Mutations in a nanobody designed against a Pseudomonas CdiI protein

The target was a CdiI immunity protein domain-containing protein from Pseudomonas.

Target sequence: MLMHPYLNVSYNPSLGHFLGGFDIYDREESLGVELSEYDPECPSDREFLISRFIVKRFAALSYRHKFVLFLVLEEALDSDSSIFSEILEHDPMSPSSLPPGWDEMENPRAFFEDVYLKLSEAWVDDLYKASREDFSTW

Starting nanobody, numbered sequentially rather than by an antibody scheme: EVQLVESGGGLVQPGGSLTLSCAASGFKLSSYNTAWYRQAPGKKRELVAYINDVGSGVYMKSVKGRFTISRDNAKNSVYLQMNSLRAEDTAVYYCAAAKFLFAPAYWGQGTLVTVSS

Predicted complex (target, then binder):
Amino acid sequence: MLMHPYLNVSYNPSLGHFLGGFDIYDREESLGVELSEYDPECPSDREFLISRFIVKRFAALSYRHKFVLFLVLEEALDSDSSIFSEILEHDPMSPSSLPPGWDEMENPRAFFEDVYLKLSEAWVDDLYKASREDFSTW
Amino acid sequence: EVQLVESGGGLVQPGGSLTLSCAASGFKLSSYNTAWYRQAPGKKRELVAYINDVGSGVYMKSVKGRFTISRDNAKNSVYLQMNSLRAEDTAVYYCAAAKFLFAPAYWGQGTLVTVSS
């Protein structure tokens, strides 16, 4: 059983795990101000956001954790595009929030497609190593 | 009928270059991740590089900076430009197509590359 890298629980990431670096709840004056300078629909800004707040955030994961996280994204991209707009919707009952305007992206799927491309490149050796193993034995 | 056909293999000296081609028929390569794998004598088949359905190439560390993968959608073909070839690049090279990176649905028959003085 693959364990969470920091908690004594199983590792079961979700699509929302990719957005954790953008959670500005109680950080509006610091992270929220920083993120307000970038448009996630602009390709160059998107590249920076993904590199800094996704690739860098997960850089220390083991090859097995990277693989499990990557498969979550692959499964999401193989599903109906509505999942991507839904994950960006604000939940007023949750103690989390994304930057203003992220719930109104015209093409939220494209953001996650760019995450997939960036991670597949950055992690190719780790992902291939994991892919040669029997996932069920973890 | 679905087919992937590799070509361009041959004998080349160390430091030389080759271009491999993979032509698909019976399906559109642009709808798949297309990869090059290789199998050296006595070794397991290994991933070399792939190109995703949006045209970005990704390379294993052993070939990064020396090999370039590309796709020509009009010719329904994928190419592997191999530069600075080394003896350890000697292998049969296979083209493969998959919806996701590591589960190829279609394989070619392979083309032999020999790097030797």
């Amino acid at each position: 059983m693959l364990m969470h890298p920091y908690l004594n629980v199983s590792y079961n990431p979700s699509l929302g795990h990719f957005l954790g670096g953008f959670d500005i709840y109680d950080r509006e004056e610091s992270l929220g101000v920083e993120l307000s300078e970038y448009d996630p629909e602009c390709p160059s800004d998107r590249e920076f956001l993904i590199s800094r707040f996704i690739v860098k955030r997960f850089a220390a994961l083991s090859y097995r954790h990277k693989f499990v996280l990557f498969l979550v994204l692959e499964e999401a991209l193989d599903s109906d595009s509505s999942i991507f707009s839904e994950i960006l919707e604000h939940d007023p009952m949750s103690p989390s929030s994304l930057p203003p305007g992220w719930d109104e992206m015209e093409n939220p799927r494209a953001f996650f497609e760019d995450v997939y491309l960036k991670l597949s490149e950055a992690w190719v050796d780790d992902l291939y190593k994991a892919s040669r193993e029997d996932f069920s034995t973890w | 009928e679905v087919q992937l056909v590799e070509s361009g293999g041959g004998l080349v000296q160390p430091g030389g270059s080759l271009t491999l081609s993979c032509a698909a028929s019976g399906f559109k390569l642009s709808s798949y991740n297309t990869a090059w794998y290789r199998q050296a004598p006595g070794k397991k088949r290994e991933l070399v590089a792939y190109i995703n359905d949006v045209g970005s190439g990704v390379y294993m560390k052993s070939v990064k900076g020396r090999f370039t993968i590309s796709r020509d959608n009009a010719k329904n073909s994928v190419y592997l430009q191999m530069n600075s070839l080394r003896a350890e690049d000697t292998a049969v090279y296979y083209c493969a197509a998959a919806k996701f990176l590591f589960a190829p649905a279609y394989w070619g028959q392979g083309t032999l590359v020999t790097v030797s003085s």

All structures and outcomes described here were computed, not measured in experiments.

Trial 1 made p.Phe102Met in the nanobody's CDR3, where the phenylalanine ring lay against the target's Leu127, Tyr128 and Ser131. Were this mutation adopted, the prediction ran, the target would be held more weakly than by the starting design. The variant could not be placed reliably, so its contacts were unknown, but a flexible methionine was probably a poor substitute for a broad, rigid ring.

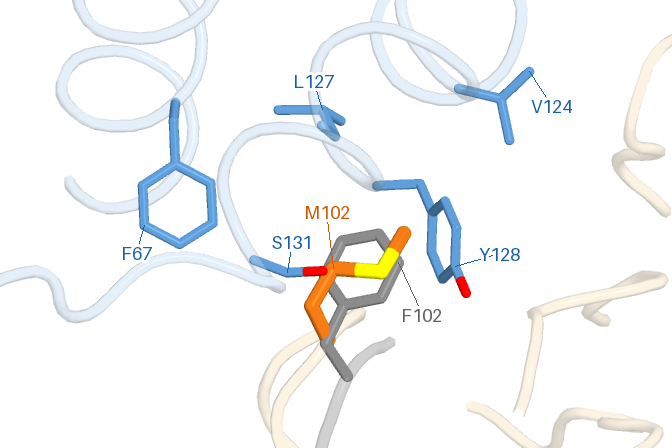
The p.Phe102Met site, with the old side chain in gray, the new one in orange and target residues, including Leu127, Tyr128 and Ser131, in blue. Throughout, dashed lines are the polar contacts of just the one model drawn; the text goes by what most predictions agree on, which may be fewer bonds.

Trial 2 introduced p.Phe100Arg, replacing a CDR3 ring that rested on the target's Glu74 and Asp78. Our model estimated that the mutation greatly boosted binding, making this the best design so far. Arg100 leaned on Glu74 and formed a salt bridge with it. Elsewhere, binder Lys44 met target Arg132, while binder Lys99 lost its bridge to Asp78. A positive charge presumably suited this acidic stretch of helix better than a hydrophobic ring.

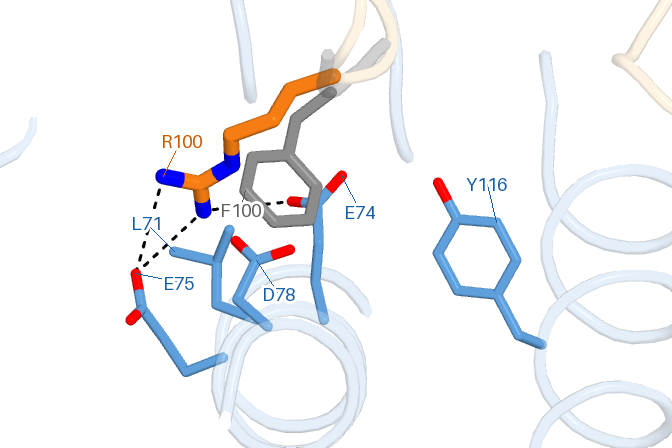
The p.Phe100Arg site with target Glu74, Glu75 and Asp78.

Trial 3 tested p.Leu101Met in CDR3, where the leucine touched target Phe70. Applied to the best design so far, it was predicted to disfavor binding and was set aside. Met101 kept Phe70, reached the target's Ser120 and Val124, and made a backbone hydrogen bond to Glu74. However, binder Tyr50 lost its hydrogen bond to Ser120 and Lys44 left target Arg132, losses that may have outweighed the added packing.

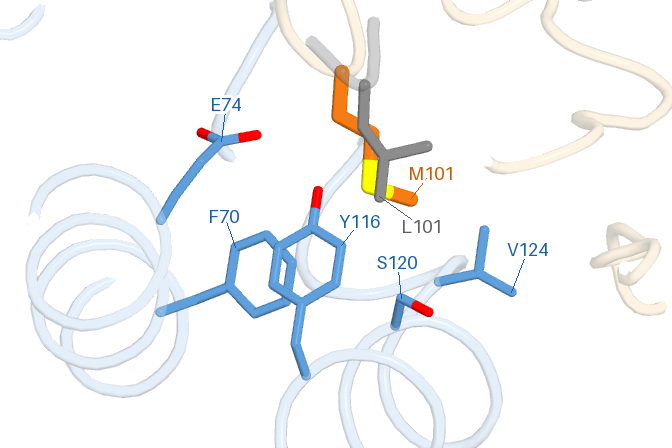
The p.Leu101Met site with target Phe70, Glu74, Ser120 and Val124.

Trial 4 made p.Asn52His in CDR2, where the asparagine sat against target Leu117. With this mutation in place, the target was expected to be held about as tightly, and the best design so far stood. His52 contacted the target's Tyr116 and Leu117 and hydrogen-bonded to Ser120, while binder Lys44 parted from Arg132. The richer local contacts brought no clear net advantage.

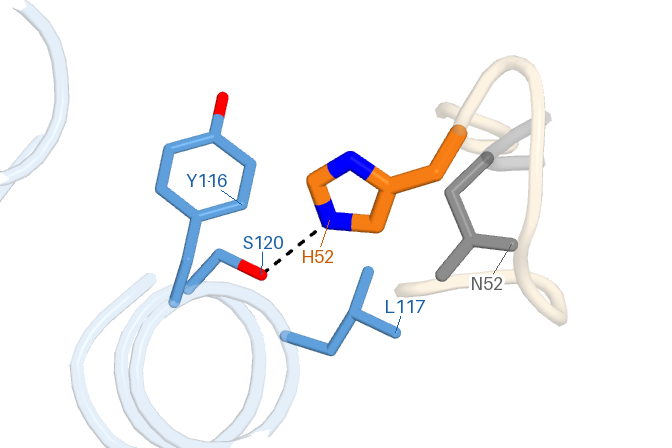
The p.Asn52His site with target Tyr116, Leu117 and Ser120.

In trial 5, p.Tyr50Phe removed the hydroxyl from a CDR2 tyrosine that hydrogen-bonded to target Ser120. Our model estimated that this sharply diminished binding, so tyrosine stayed. Phe50 lay against target Val124 without the hydrogen bond, and the binder's Lys44 and Arg45 lost their contacts with target Arg132. The hydroxyl may have helped set the nanobody's position along the helix.

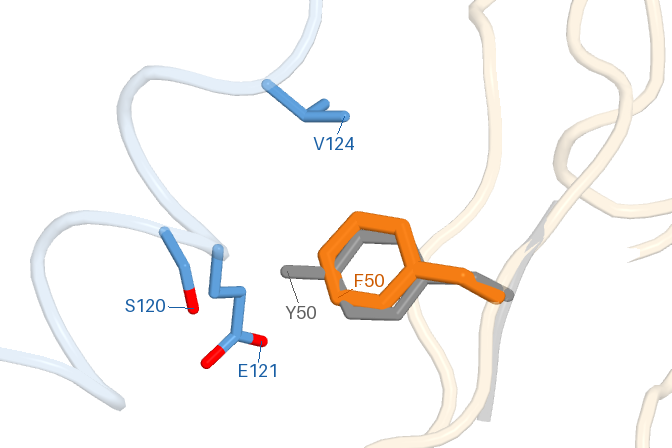
The p.Tyr50Phe site with target Ser120, Glu121 and Val124.

Trial 6 combined p.Asn52His and p.Ser56Lys in CDR2, where Asn52 touched target Leu117 and Ser56 had no lasting partner. Applied to the best design so far, the pair favored binding in the calculation, and both were carried forward. His52 again engaged the target's Tyr116, Leu117 and Ser120, while Lys56 lay along Leu117 and Glu121 and formed a salt bridge with the glutamate. Since the histidine alone had changed little, the lysine probably made the difference, though it may have needed the histidine beside it.

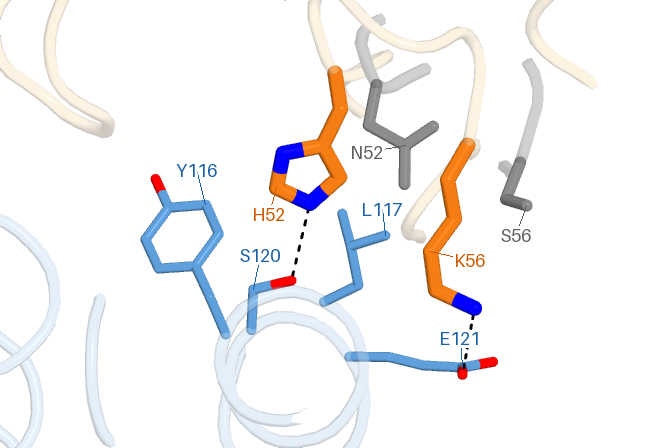
The p.Asn52His and p.Ser56Lys sites with target Tyr116, Leu117, Ser120 and Glu121.

Trial 7 tested p.Arg100Lys. By now the arginine rested on target Glu74 and formed salt bridges with Glu75 and Asp78. Were lysine adopted, the predicted hold on the target would be about equally tight, so arginine remained. Lys100 preserved those bridges and lay against Glu74 and Asp78, suggesting that a positive charge on a long side chain mattered more than the particular group carrying it.

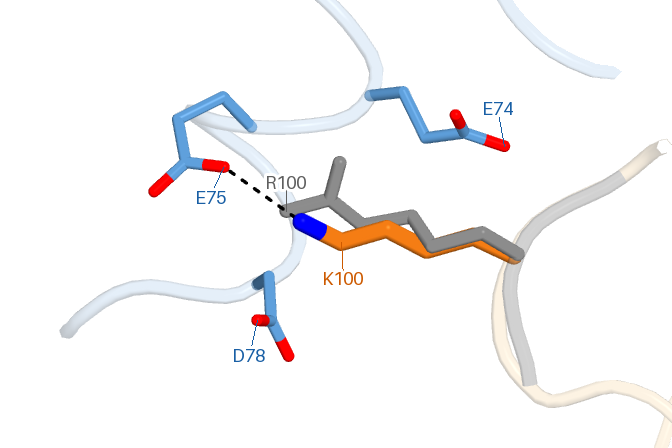
The p.Arg100Lys site with target Glu74, Glu75 and Asp78.

Trial 8 introduced p.His52Ile, replacing the ring that touched target Tyr116 and Leu117 and hydrogen-bonded to Ser120. By our model's estimate it reduced binding, and histidine was kept. Ile52 retained the packing but could not make the hydrogen bond. The position seemed to prefer a polar side chain, which would also fit the similar showing of asparagine and histidine.

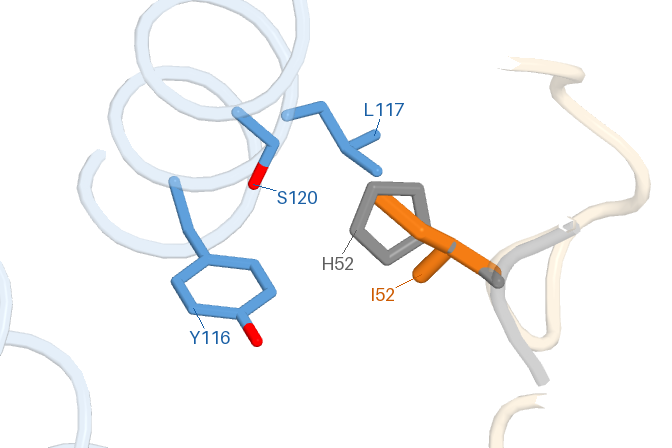
The p.His52Ile site with target Tyr116, Leu117 and Ser120.

Trial 9 made p.Ala98Gln at a CDR3 position with no persistent target contact. Added to the best design so far, it was computed to disfavor binding and was dropped. Gln98 found no partner either, and the binder's framework Tyr37 lost contact with target Tyr128. The extra bulk may have acted indirectly, but the contacts did not show how.

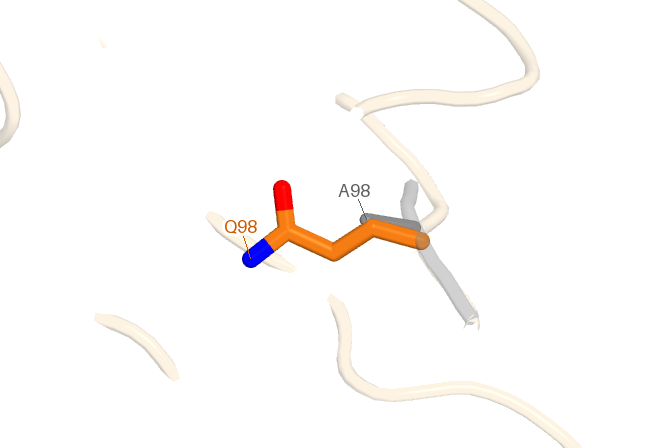
The p.Ala98Gln site, with no target residue near enough to draw.

Trial 10 paired p.Tyr59Val in CDR2 with p.Leu101Ser. Tyr59 only grazed target Val124, whereas Leu101 now nestled against target Phe70 and Tyr116 and made a backbone hydrogen bond to Glu74. With both adopted, the target was predicted to be held far more weakly, so neither was kept. Val59 stayed marginal, and Ser101 kept the backbone bond but traded the packing for hydrogen bonds to Glu74 and Tyr116. Binder Arg45 and Tyr50 lost hydrogen bonds to target Tyr128 and Ser120, respectively, and Lys56 lost its packing against Glu121. Uncovering the aromatic patch was plausibly costly, though either mutation could have contributed.

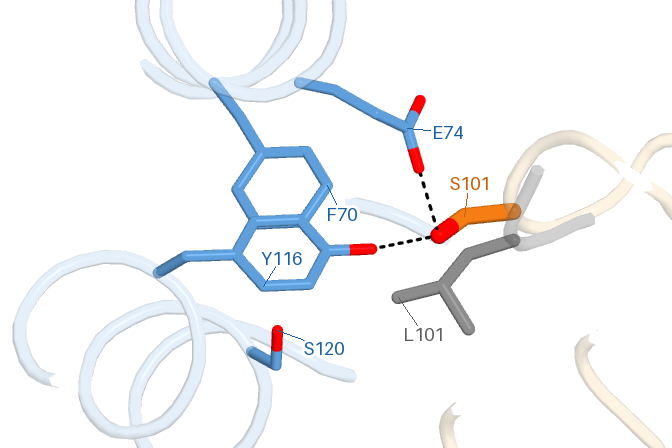
The p.Leu101Ser site with target Phe70, Glu74 and Tyr116.

Trial 11 tested p.Tyr59Met alone, at the position that just brushed target Val124. Our model estimated that it weakened binding, and it was not retained. Met59 was equally peripheral, but binder Arg45 again lost its backbone hydrogen bond to target Tyr128. As this happened in both variants lacking Tyr59, the ring may have supported the nearby framework.

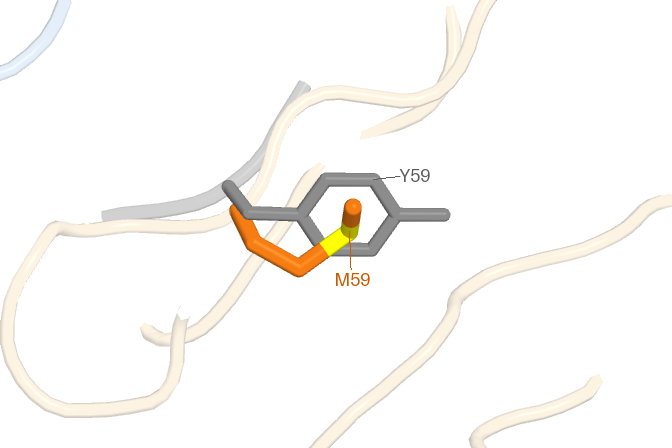
The p.Tyr59Met site, with no target residue close enough to show.

Trial 12 combined p.Tyr50His and p.Leu101Asn. Tyr50 hydrogen-bonded to the backbone of target Ser120, and Leu101 contacted target Phe70, Tyr116 and Glu74. Applied to the best design so far, the pair strongly disfavored modelled binding and was discarded. No dependable arrangement of the complex emerged. A shorter reach at position 50 or a polar amide facing aromatic rings could have been responsible, but the effects could not be separated.

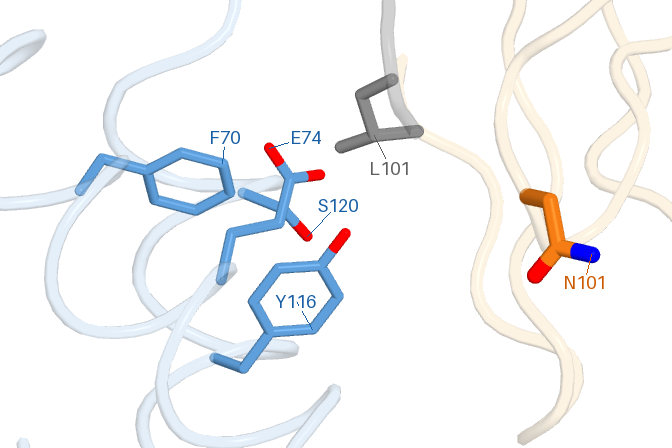
The p.Leu101Asn site, laid onto the earlier design's pose, with target Phe70, Glu74 and Tyr116.

Trial 13 made p.Phe102Asn, replacing the ring that covered target Leu127, Tyr128 and Ser131. Were it adopted, the expected grip on the target would be much weaker, so phenylalanine stayed. As with methionine, the binding geometry was uncertain. The heavier penalty would fit asparagine giving up hydrophobic character as well as ring shape.

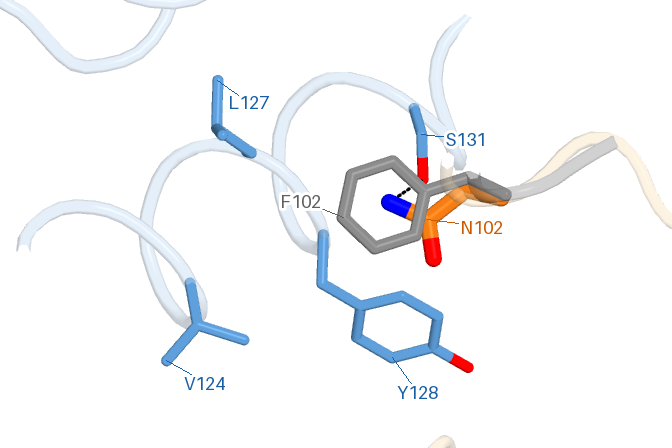
The p.Phe102Asn site with target Leu127, Tyr128 and Ser131.

Trial 14 introduced p.Leu101Ile, where leucine met target Phe70 and Tyr116 and made its backbone bond to Glu74. Our model estimated that binding was essentially unchanged, and the best design so far was retained. Ile101 kept only the Phe70 contact, suggesting that hydrophobic cover for this ring was the position's main contribution.

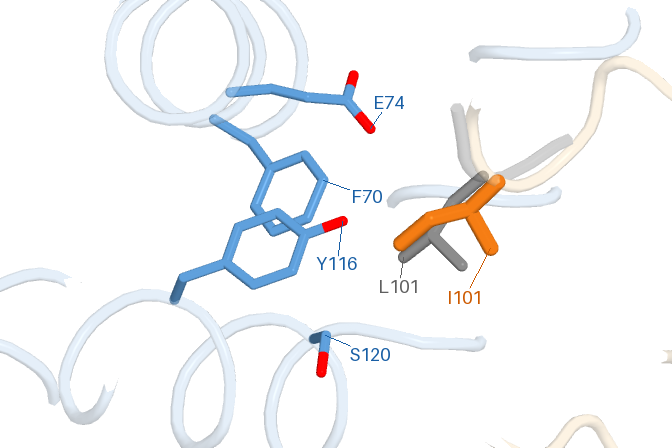
The p.Leu101Ile site with target Phe70, Glu74 and Tyr116.

Trial 15 repeated p.Leu101Met, now alongside His52 and Lys56, with the leucine still contacting target Phe70, Tyr116 and Glu74. Applied to the best design so far, it was predicted to favor binding and was kept. Met101 touched target Phe70 and Ser120 and preserved the backbone bond to Glu74. Binder Val58 gained contact with Ser120, while Tyr50 lost its bond to that serine's backbone. The reversal from trial 3 may have arisen because His52 now hydrogen-bonded to Ser120, making the tyrosine's bond easier to spare.

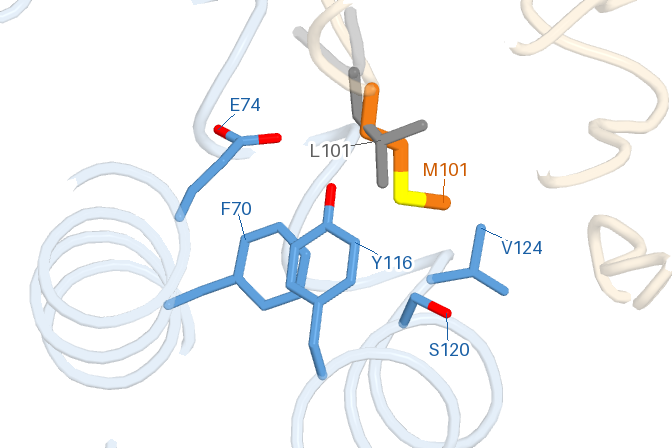
The p.Leu101Met site with target Phe70, Glu74, Tyr116 and Ser120.

The overall best design carried p.Asn52His, p.Ser56Lys, p.Phe100Arg and p.Leu101Met. Its interface was modelled with confidence, and its predicted binding was far better than that of the start.

Final sequence: EVQLVESGGGLVQPGGSLTLSCAASGFKLSSYNTAWYRQAPGKKRELVAYIHDVGKGVYMKSVKGRFTISRDNAKNSVYLQMNSLRAEDTAVYYCAAAKRMFAPAYWGQGTLVTVSS

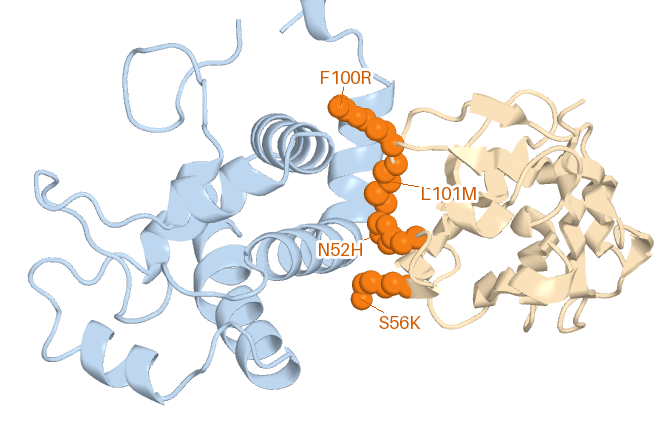
The whole final complex, with the target in pale blue, the binder in pale orange and side chains that differ from the start as orange spheres.

In the binder's CDR3, the predictions favored arginine or lysine at position 100, facing the target's Glu74, Glu75 and Asp78. They favored an aliphatic side chain at 101 against target Phe70, with methionine ahead only alongside His52 and Lys56, and phenylalanine at 102 against target Leu127, Tyr128 and Ser131. In CDR2, they favored histidine at 52, hydrogen-bonding to target Ser120, together with lysine at 56 opposite target Glu121. The binder's Val54 and Val58 added hydrophobic packing, and its framework Tyr37, Arg45, Leu47, Met60 and Lys61 gathered around target Val124, Asp125 and Tyr128, though none of these was varied.

The predictions argued against losing the ring at binder position 102, putting isoleucine at 52 or glutamine at 98, and, on the evidence of paired mutations only, placing small polar residues at 101. They also favored keeping Tyr50 and Tyr59, even though neither made a prominent contact in the final complex.